Single substitutions in a minibinder against a Sphingomonadales thioesterase domain-containing protein

The target, a thioesterase domain-containing protein from Sphingomonadales, is represented by this sequence: MKEQKNPREGFRLITPMRVRYAECDLQGIVFNAHYLAFADVGMTEYMRALVAADRPRDERDMLGSFTRHFGGDNWVRHADVDYRAPAKADDLLDIAVRITRFGRTSYSLLVHLLRGEELLNVVNLTYVWFDPATEQVSPVSAKFIEAVSDFEIIKPERAVVNA

The starting design is a minibinder of 92 residues: SRRAEELARFAEELRRVLEGISDPDDFDLSNFEASPNNVRFTINYRGPDGRRRMAYFNLPGFTADEIRARLSKVLEDYPELKARVERFLARR

Predicted starting complex, target first:
């Protein structure tokens, strides 16, 4: 008999979100493309949590605060959505997010979308670090890597740089 | 410019390859956009466990070579997609 893993295990940040009817088809099922937007909600709250120590009350300019604090922006390079079960109109979802891996100029976000104890979706995103002054992809900020490593229950892996 | 024309030609070729390997039951290109500094596309596909998946790609680059290099890297994580692309190109 196999034990089932707890889909919340290892996630420090979990954000609730209500599914709106506008996000659903005529049968009340969430359109598949919206799962990336749900993952973005979770990432936005993740960024907010990382800067909150310096700016806990003013969350209106979270992206600006992130850029000022860490010296860069992030840009989704790639995302993969694994559909396990549909979310429905008026569901209350829990969006669990953690950063799992750092490359030189990129990092990976794992997202579990849950309804109660049921894992509905797994989203894997790769972000690239973007220097807004040069408009170029650049190495991930060491400050950001440290903040994430201090935040996460399960520390992110580091990519091996091939020579 | 010459770079922009070369990138547009590469992007159009890539779109045609992705459309050419499409199979409604297993693989489908659902969105493809090109701009002067990136190529973006979305595929719906069946993962190795038989479950439905969606993958979104946003490949930055100002030249076809830059985008090709980035595409080659991401295709390493998608062996079924890589194989389909390679098979399609071999029939040319």
């Amino acid at each position: 008999m196999k034990e089932q893993k707890n889909p919340r295990e290892g996630f420090r940040l979990i954000t609730p979100m209500r599914v709106r009817y506008a996000e659903c088809d005529l049968q009340g099922i969430v359109f598949n493309a919206h799962y990336l937007a749900f993952a973005d909600v979770g990432m936005t709250e993740y960024m907010r949590a990382l800067v909150a120590a310096d700016r806990p009350r003013d969350e209106r300019d979270m992206l600006g605060s992130f850029t000022r604090h860490f010296g860069g922006d992030n840009w989704v390079r790639h995302a993969d959505v694994d559909y396990r079960a549909p979310a429905k109109a008026d569901d209350l979802l829990d969006i669990a997010v953690r950063i799992t891996r750092f490359g030189r100029t990129s990092y990976s976000l794992l997202v579990h979308l849950l309804r109660g104890e049921e894992l509905l979706n797994v989203v894997n995103l790769t972000y690239v670090w973007f220097d807004p002054a040069t408009e170029q992809v650049s190495p991930v900020s060491a400050k950001f890597i440290e903040a994430v490593s201090d935040f996460e229950i399960i520390k992110p892996e580091r990519a091996v740089v091939n020579a | 410019s010459r770079r922009a024309e070369e990138l547009a030609r590469f992007a159009e070729e890539l779109r045609r390859v992705l459309e050419g390997i499409s199979d409604p039951d297993d693989f489908d290109l659902s969105n493809f956009e090109a701009s002067p500094n990136n190529v973006r596309f979305t595929i719906n596909y069946r993962g190795p466990d038989g479950r439905r998946r969606m993958a979104y790609f946003n490949l930055p680059g100002f030249t076809a070579d830059e985008i090709r290099a980035r595409l080659s890297k991401v295709l390493e994580d998608y062996p079924e997609l890589k194989a389909r692309v390679e098979r399609f190109l071999a029939r040319r």

The site centres on a target strand running from Trp75 to Tyr83, with Leu36 nearby on a helix. The binder lays its fourth strand alongside it, and the two pair through backbone hydrogen bonds. The target offers varied side chains here: aromatic Trp75 and basic Arg77 at one end, then His78, then acidic Asp80 and Asp82, along with a hydrophobic patch formed by Leu36, Val81 and Tyr83.

All structures are computational predictions, and every outcome comes from scoring their binding interfaces, with nothing measured. Each step makes one substitution in the template, meaning the best binder so far.

Step 1 changes arginine 53 to leucine in the binder's pairing strand, and predicted binding is greatly reduced. Arg53 lies against target Asp82 and forms a salt bridge with it, whereas the leucine variant cannot be placed reliably on the target. Losing the positive charge beside an acidic residue is a plausible cause.

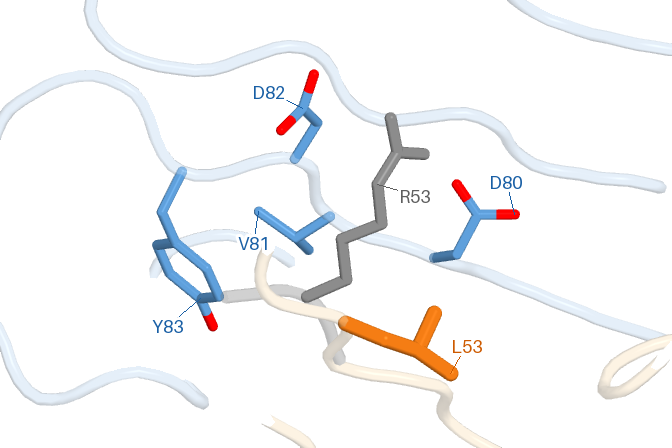
Arginine 53 to leucine, with the old side chain in gray, the new in orange and target Asp80, Val81, Asp82 and Tyr83 in blue. Throughout, dashed lines are the polar contacts of just the one model drawn; the text follows the consensus of the predictions, so the two can differ.

Step 2, methionine 54 to alanine, scores below the template. Binder Met54 rests on target Leu36, Val81 and Tyr83 while its backbone pairs with Val81. The variant has no dependable bound structure, but a lone methyl group would presumably leave much of this hydrophobic patch uncovered.

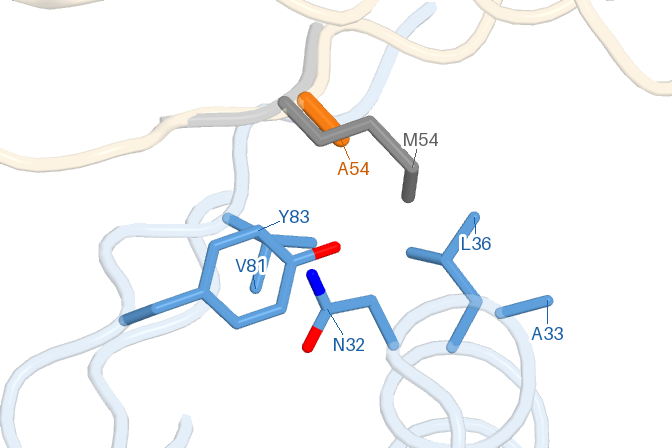
Methionine 54 to alanine, beside target Leu36, Val81 and Tyr83.

In step 3, arginine 70 to tyrosine in the binder's second helix improves predicted binding. The arginine has no consistent partner on the target, while the tyrosine lies against target Arg77. Binder Phe62, Val74 and Tyr78 also gain packing against target Arg77, His78 and Asp80, respectively, although binder Tyr45 loses its hydrogen bond to Asp80. Exchanging a positive charge near Arg77 for a neutral ring probably lets this region fit more closely. The Tyr70 variant becomes the template.

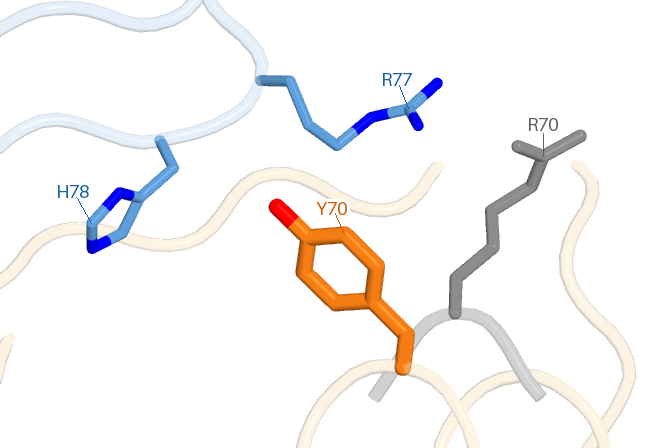
Arginine 70 to tyrosine, with target Arg77 and His78.

Step 4 converts tyrosine 56 to phenylalanine and leaves predicted binding essentially unchanged. Either ring on this binder strand position contacts target Val76 and Ala79, and the backbone hydrogen bond to Ala79 persists. The hydroxyl group appears dispensable, but the template keeps Tyr56.

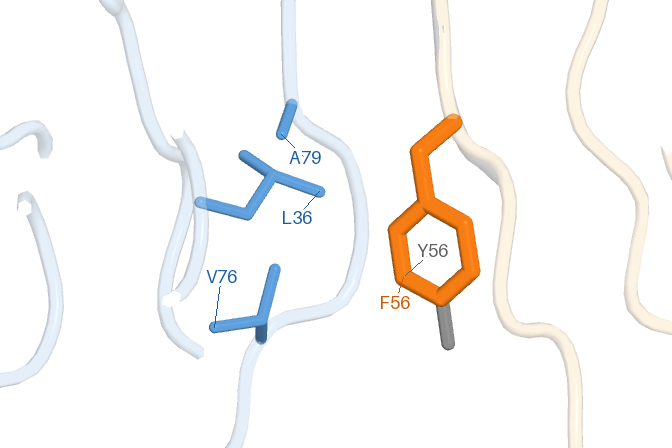
Tyrosine 56 to phenylalanine, near target Leu36, Val76 and Ala79.

Step 5, tyrosine 56 to methionine, scores about level with the template. Methionine preserves the contacts with target Val76 and Ala79, though binder Val74 slips away from target His78. A flexible hydrophobic chain seems to serve as well as a ring here. The substitution is not carried forward.

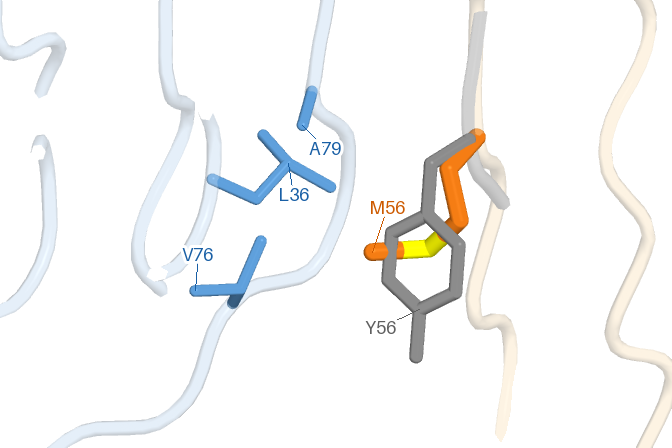
Tyrosine 56 to methionine, near target Leu36, Val76 and Ala79.

With arginine 52 to histidine in step 6, predicted binding stays about the same. Both binder residues meet target Tyr83 through a hydrogen bond between backbones, which likely explains why exchanging the side chain matters little. Arg52 remains.

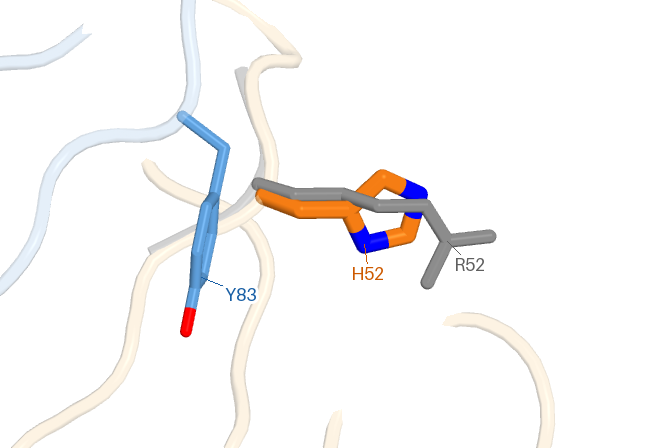
Arginine 52 to histidine, next to target Tyr83.

Step 7 takes asparagine 58 to alanine, and the variant scores below the template. The binder backbone keeps its hydrogen bonds to target Arg77, but the bond from the asparagine side chain to the backbone of target Val76 disappears. Binder Val74 also loses contact with target His78. The amide may help secure this end of the strand pair in a way that alanine cannot.

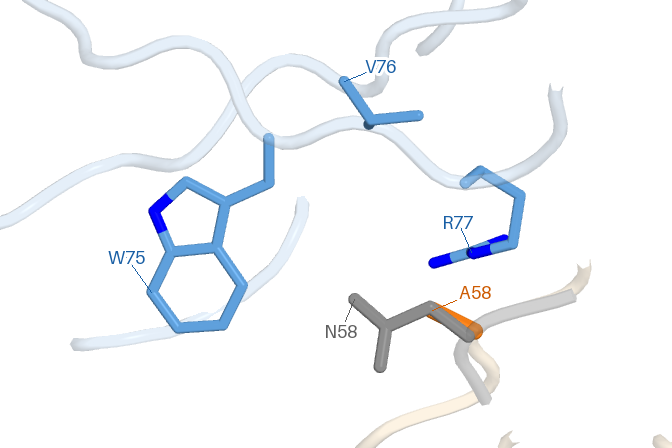
Asparagine 58 to alanine, with target Trp75, Val76 and Arg77.

Step 8, methionine 54 to valine, reduces predicted binding sharply. Valine retains the backbone pairing and still touches target Val81 and Tyr83, but it no longer reaches Leu36. This suggests that hydrophobic character alone is insufficient, and that the side chain must be long enough to extend to the target helix.

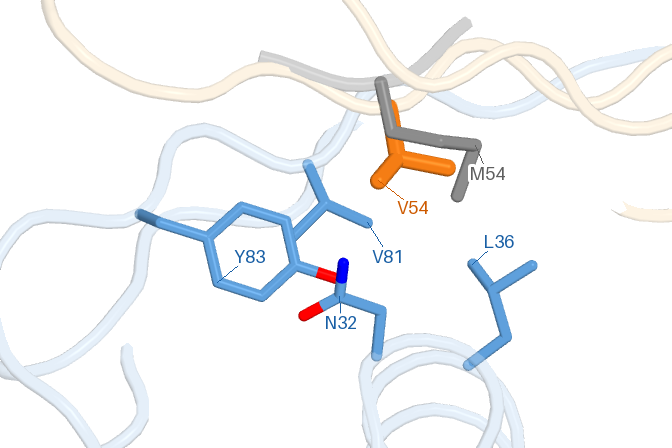
Methionine 54 to valine, facing target Leu36, Val81 and Tyr83.

In step 9, arginine 53 to asparagine scores far below the template. Binder Arg53 only grazes target Asp80 through Tyr83 in this template, yet the asparagine variant yields no trustworthy binding arrangement. Such light contacts do not explain the size of the loss, although longer-range attraction to the target aspartates may contribute.

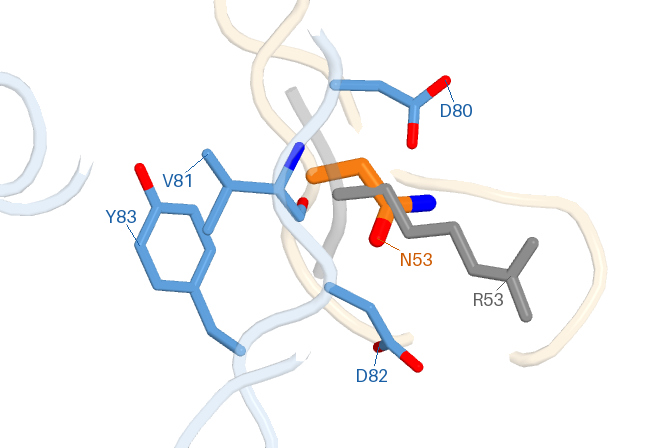
Arginine 53 to asparagine, opposite target Asp80 through Tyr83.

Step 10 changes arginine 53 to tyrosine, and predicted binding falls steeply. The glancing contacts of arginine give way to a complex whose geometry is uncertain. Hydrophobic, small polar and aromatic replacements have now all fared badly, which points to the positive charge that each lacks.

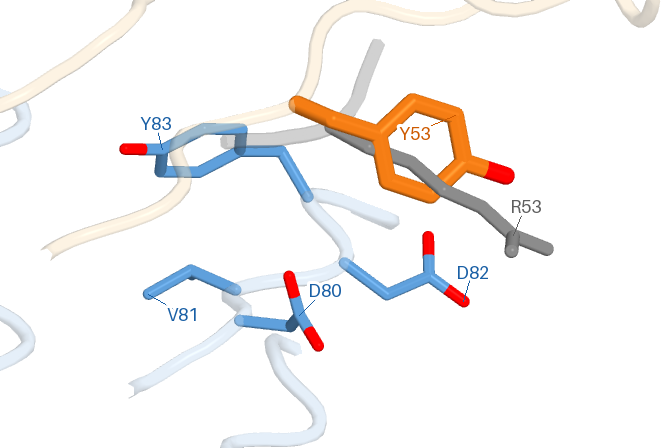
Arginine 53 to tyrosine, opposite target Asp80 through Tyr83.

Step 11, methionine 54 to phenylalanine, scores below the template. The ring keeps the contacts with target Leu36, Val81 and Tyr83 and adds one with target Asn32. Meanwhile, target Asp80 gains a hydrogen bond from binder Tyr45 and loses one from binder Tyr78. These contacts give no clear reason for the decline, though a rigid ring may fit the patch less comfortably than flexible methionine.

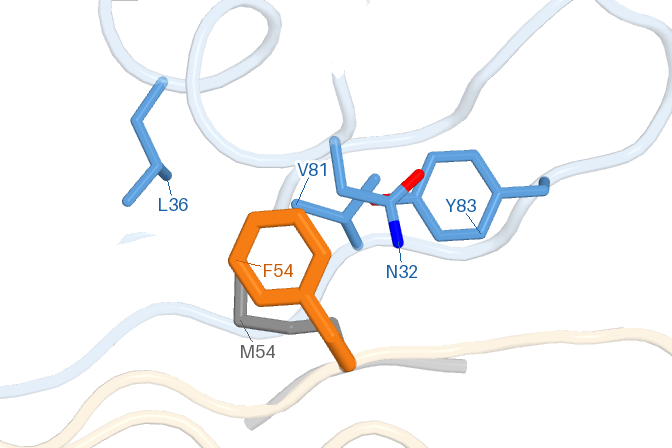
Methionine 54 to phenylalanine, among target Asn32, Leu36, Val81 and Tyr83.

When step 12 changes arginine 51 to leucine, predicted binding is reduced. Arg51, early in the binder's pairing strand, forms a salt bridge with target Asp82 and rests against target Arg84 despite their like charges. Leucine merely brushes target Tyr83 and Arg84. The lost bridge and packing apparently outweigh any relief from repulsion.

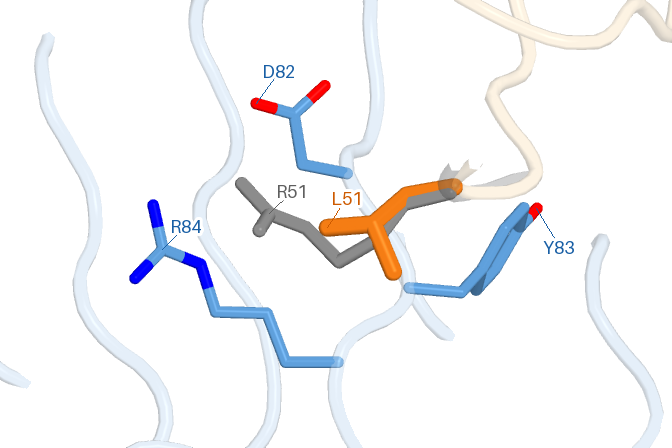
Arginine 51 to leucine, with target Asp82, Tyr83 and Arg84.

Step 13, phenylalanine 62 to leucine in a binder loop, scores above the template. Phenylalanine presses against target Arg77, which leucine hardly reaches, and binder Tyr45 regains its hydrogen bond to target Asp80. The lighter local contact does not itself account for the gain, but a smaller side chain may let the rest of the interface settle. Leu62 joins Tyr70 in the template.

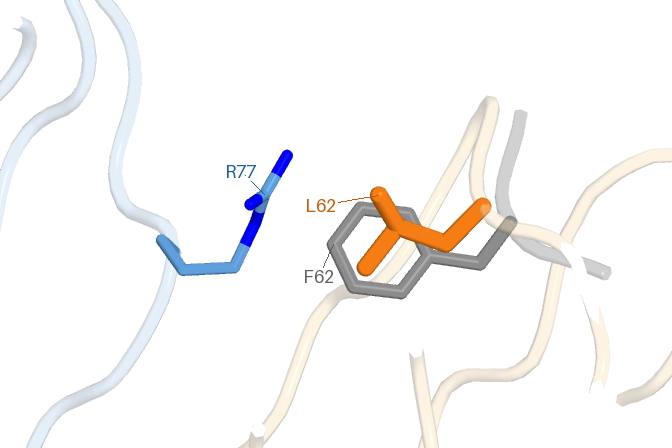
Phenylalanine 62 to leucine, beside target Arg77.

In step 14, arginine 51 to glutamine lowers predicted binding. Glutamine makes only marginal contact with target Asp82 and Tyr83, giving up the salt bridge and the packing against target Arg84. Binder Arg52 gains contact with Tyr83, while binder Tyr45 loses its bond to target Asp80. Since neither leucine nor polar glutamine matches arginine, charge probably matters here too.

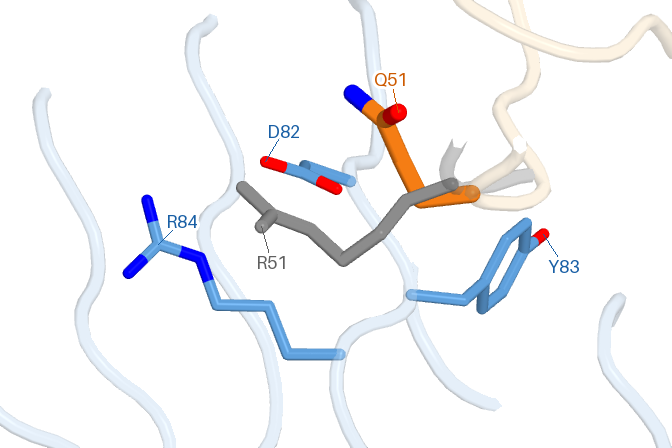
Arginine 51 to glutamine, with target Asp82, Tyr83 and Arg84.

Step 15 applies arginine 53 to tyrosine to the current template and scores far below it. Here binder Arg53 forms a salt bridge with target Asp82, and tyrosine retains the packing against that residue without the bridge. Contacts from binder Tyr45 to target Asp80 and from binder Arg51 to target Arg84 also lapse. The comparison supports the inference that filling this space cannot replace charge pairing.

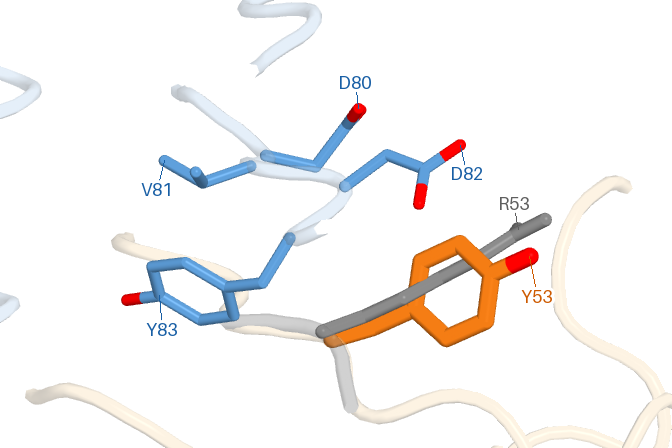
Arginine 53 to tyrosine, alongside target Asp80, Val81, Asp82 and Tyr83.

Step 16 changes tyrosine 70 to glutamine, and predicted binding is improved. Glutamine still lies against target Arg77 and adds a hydrogen bond to it, a role suited to its amide oxygen. Nearby contacts shift as well. Binder Asn38 and the Asn58 backbone engage target Trp75, and binder Pro60 reaches target Val137. In exchange, binder Tyr56 and Asn58 release target Val76, and Asn58 loses a backbone bond to Arg77 while staying paired with it. The gain may reflect the new hydrogen bond, this rearrangement or both. Gln70 is carried forward with Leu62.

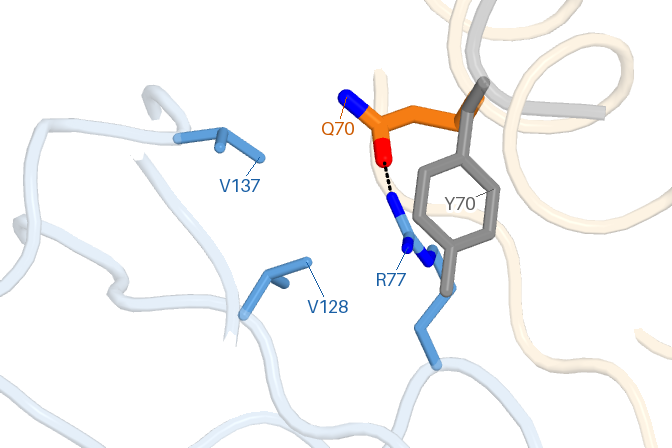
Tyrosine 70 to glutamine, with the old binder overlaid on the new pose near target Arg77, Val128 and Val137.

Step 17, proline 60 to phenylalanine, scores below the template. At the end of the binder's pairing strand, proline contacts target Trp75 and Val137. Phenylalanine keeps Trp75 and gains a backbone hydrogen bond to target Arg77, but loses Val137. Other binder residues shift toward target Val76 and Arg77 and away from Trp75 and Leu36. The larger ring seems to disturb an arrangement that compact proline supports.

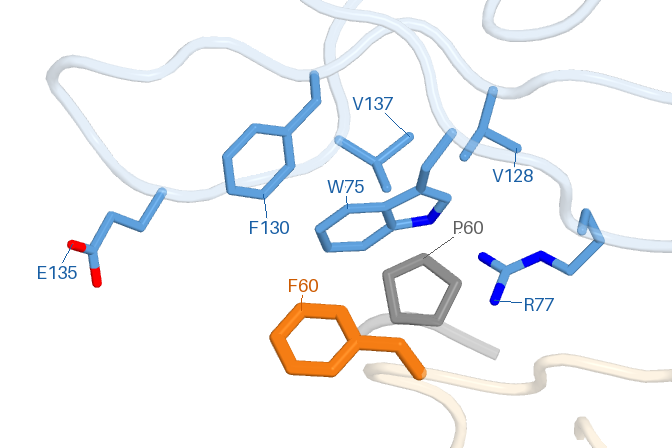
Proline 60 to phenylalanine, with target Trp75, Arg77, Phe130 and Val137.

With valine 74 to histidine in step 18, predicted binding is greatly reduced. Valine sits against target His78 from the binder's second helix, and histidine touches both His78 and Arg77. Binder Asn38 and Asn58 lose contacts with target Trp75, and binder Arg51 loses packing against target Arg84, although contacts with target Val76 return. A bulkier, more polar residue may displace the binder from its preferred position.

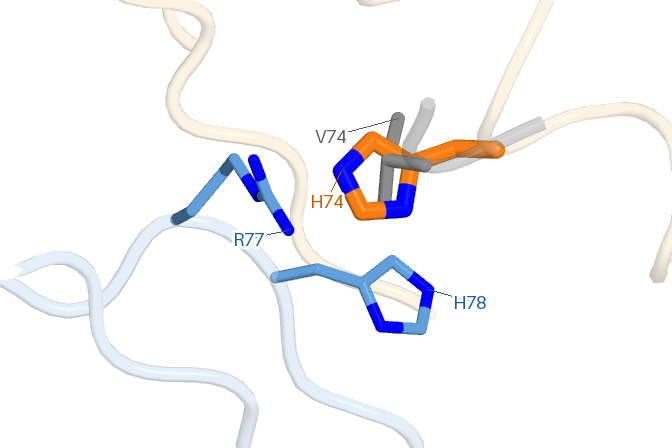
Valine 74 to histidine, next to target Arg77 and His78.

The best design overall is the template from step 16, carrying phenylalanine 62 to leucine and arginine 70 to glutamine. It scores far above the starting design, and its interface is predicted with confidence. In that model, binder Leu62 rests against target Glu135 and binder Glu66 forms a hydrogen bond with target Gln136.

Its sequence is: SRRAEELARFAEELRRVLEGISDPDDFDLSNFEASPNNVRFTINYRGPDGRRRMAYFNLPGLTADEIRAQLSKVLEDYPELKARVERFLARR

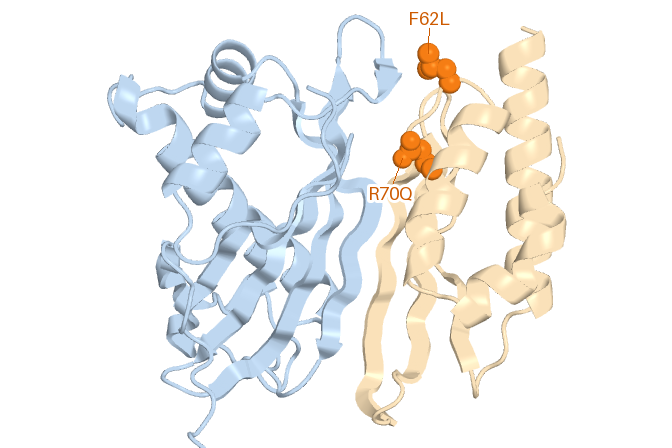
The whole final complex, with the target in pale blue, the binder in pale orange and side chains that differ from the start as orange spheres.

The predictions favor a binder strand that pairs with the target backbone at Arg77, Ala79 and Val81. Along it, they favor arginine at binder positions 51 and especially 53, facing target Asp82, and a long, flexible hydrophobic residue such as methionine at 54 to cover target Leu36, Val81 and Tyr83. Near target Trp75, binder Asn58 and Pro60 are preferred to the replacements tried. Binder position 56 accepts tyrosine, phenylalanine or methionine, and position 52 accepts arginine or histidine.

Beyond the strand, the favored binder has leucine at 62, a neutral hydrogen-bonding residue at 70 facing target Arg77, and compact valine at 74 against target His78. Binder Tyr45 and Tyr78 supply hydrogen bonds to target Asp80, though neither is tested by substitution. The predictions argue against neutralizing binder position 51 or 53, shortening or stiffening the side chain at 54, removing the amide at 58, placing arginine at 70, or introducing a bulky ring at 60 or 74.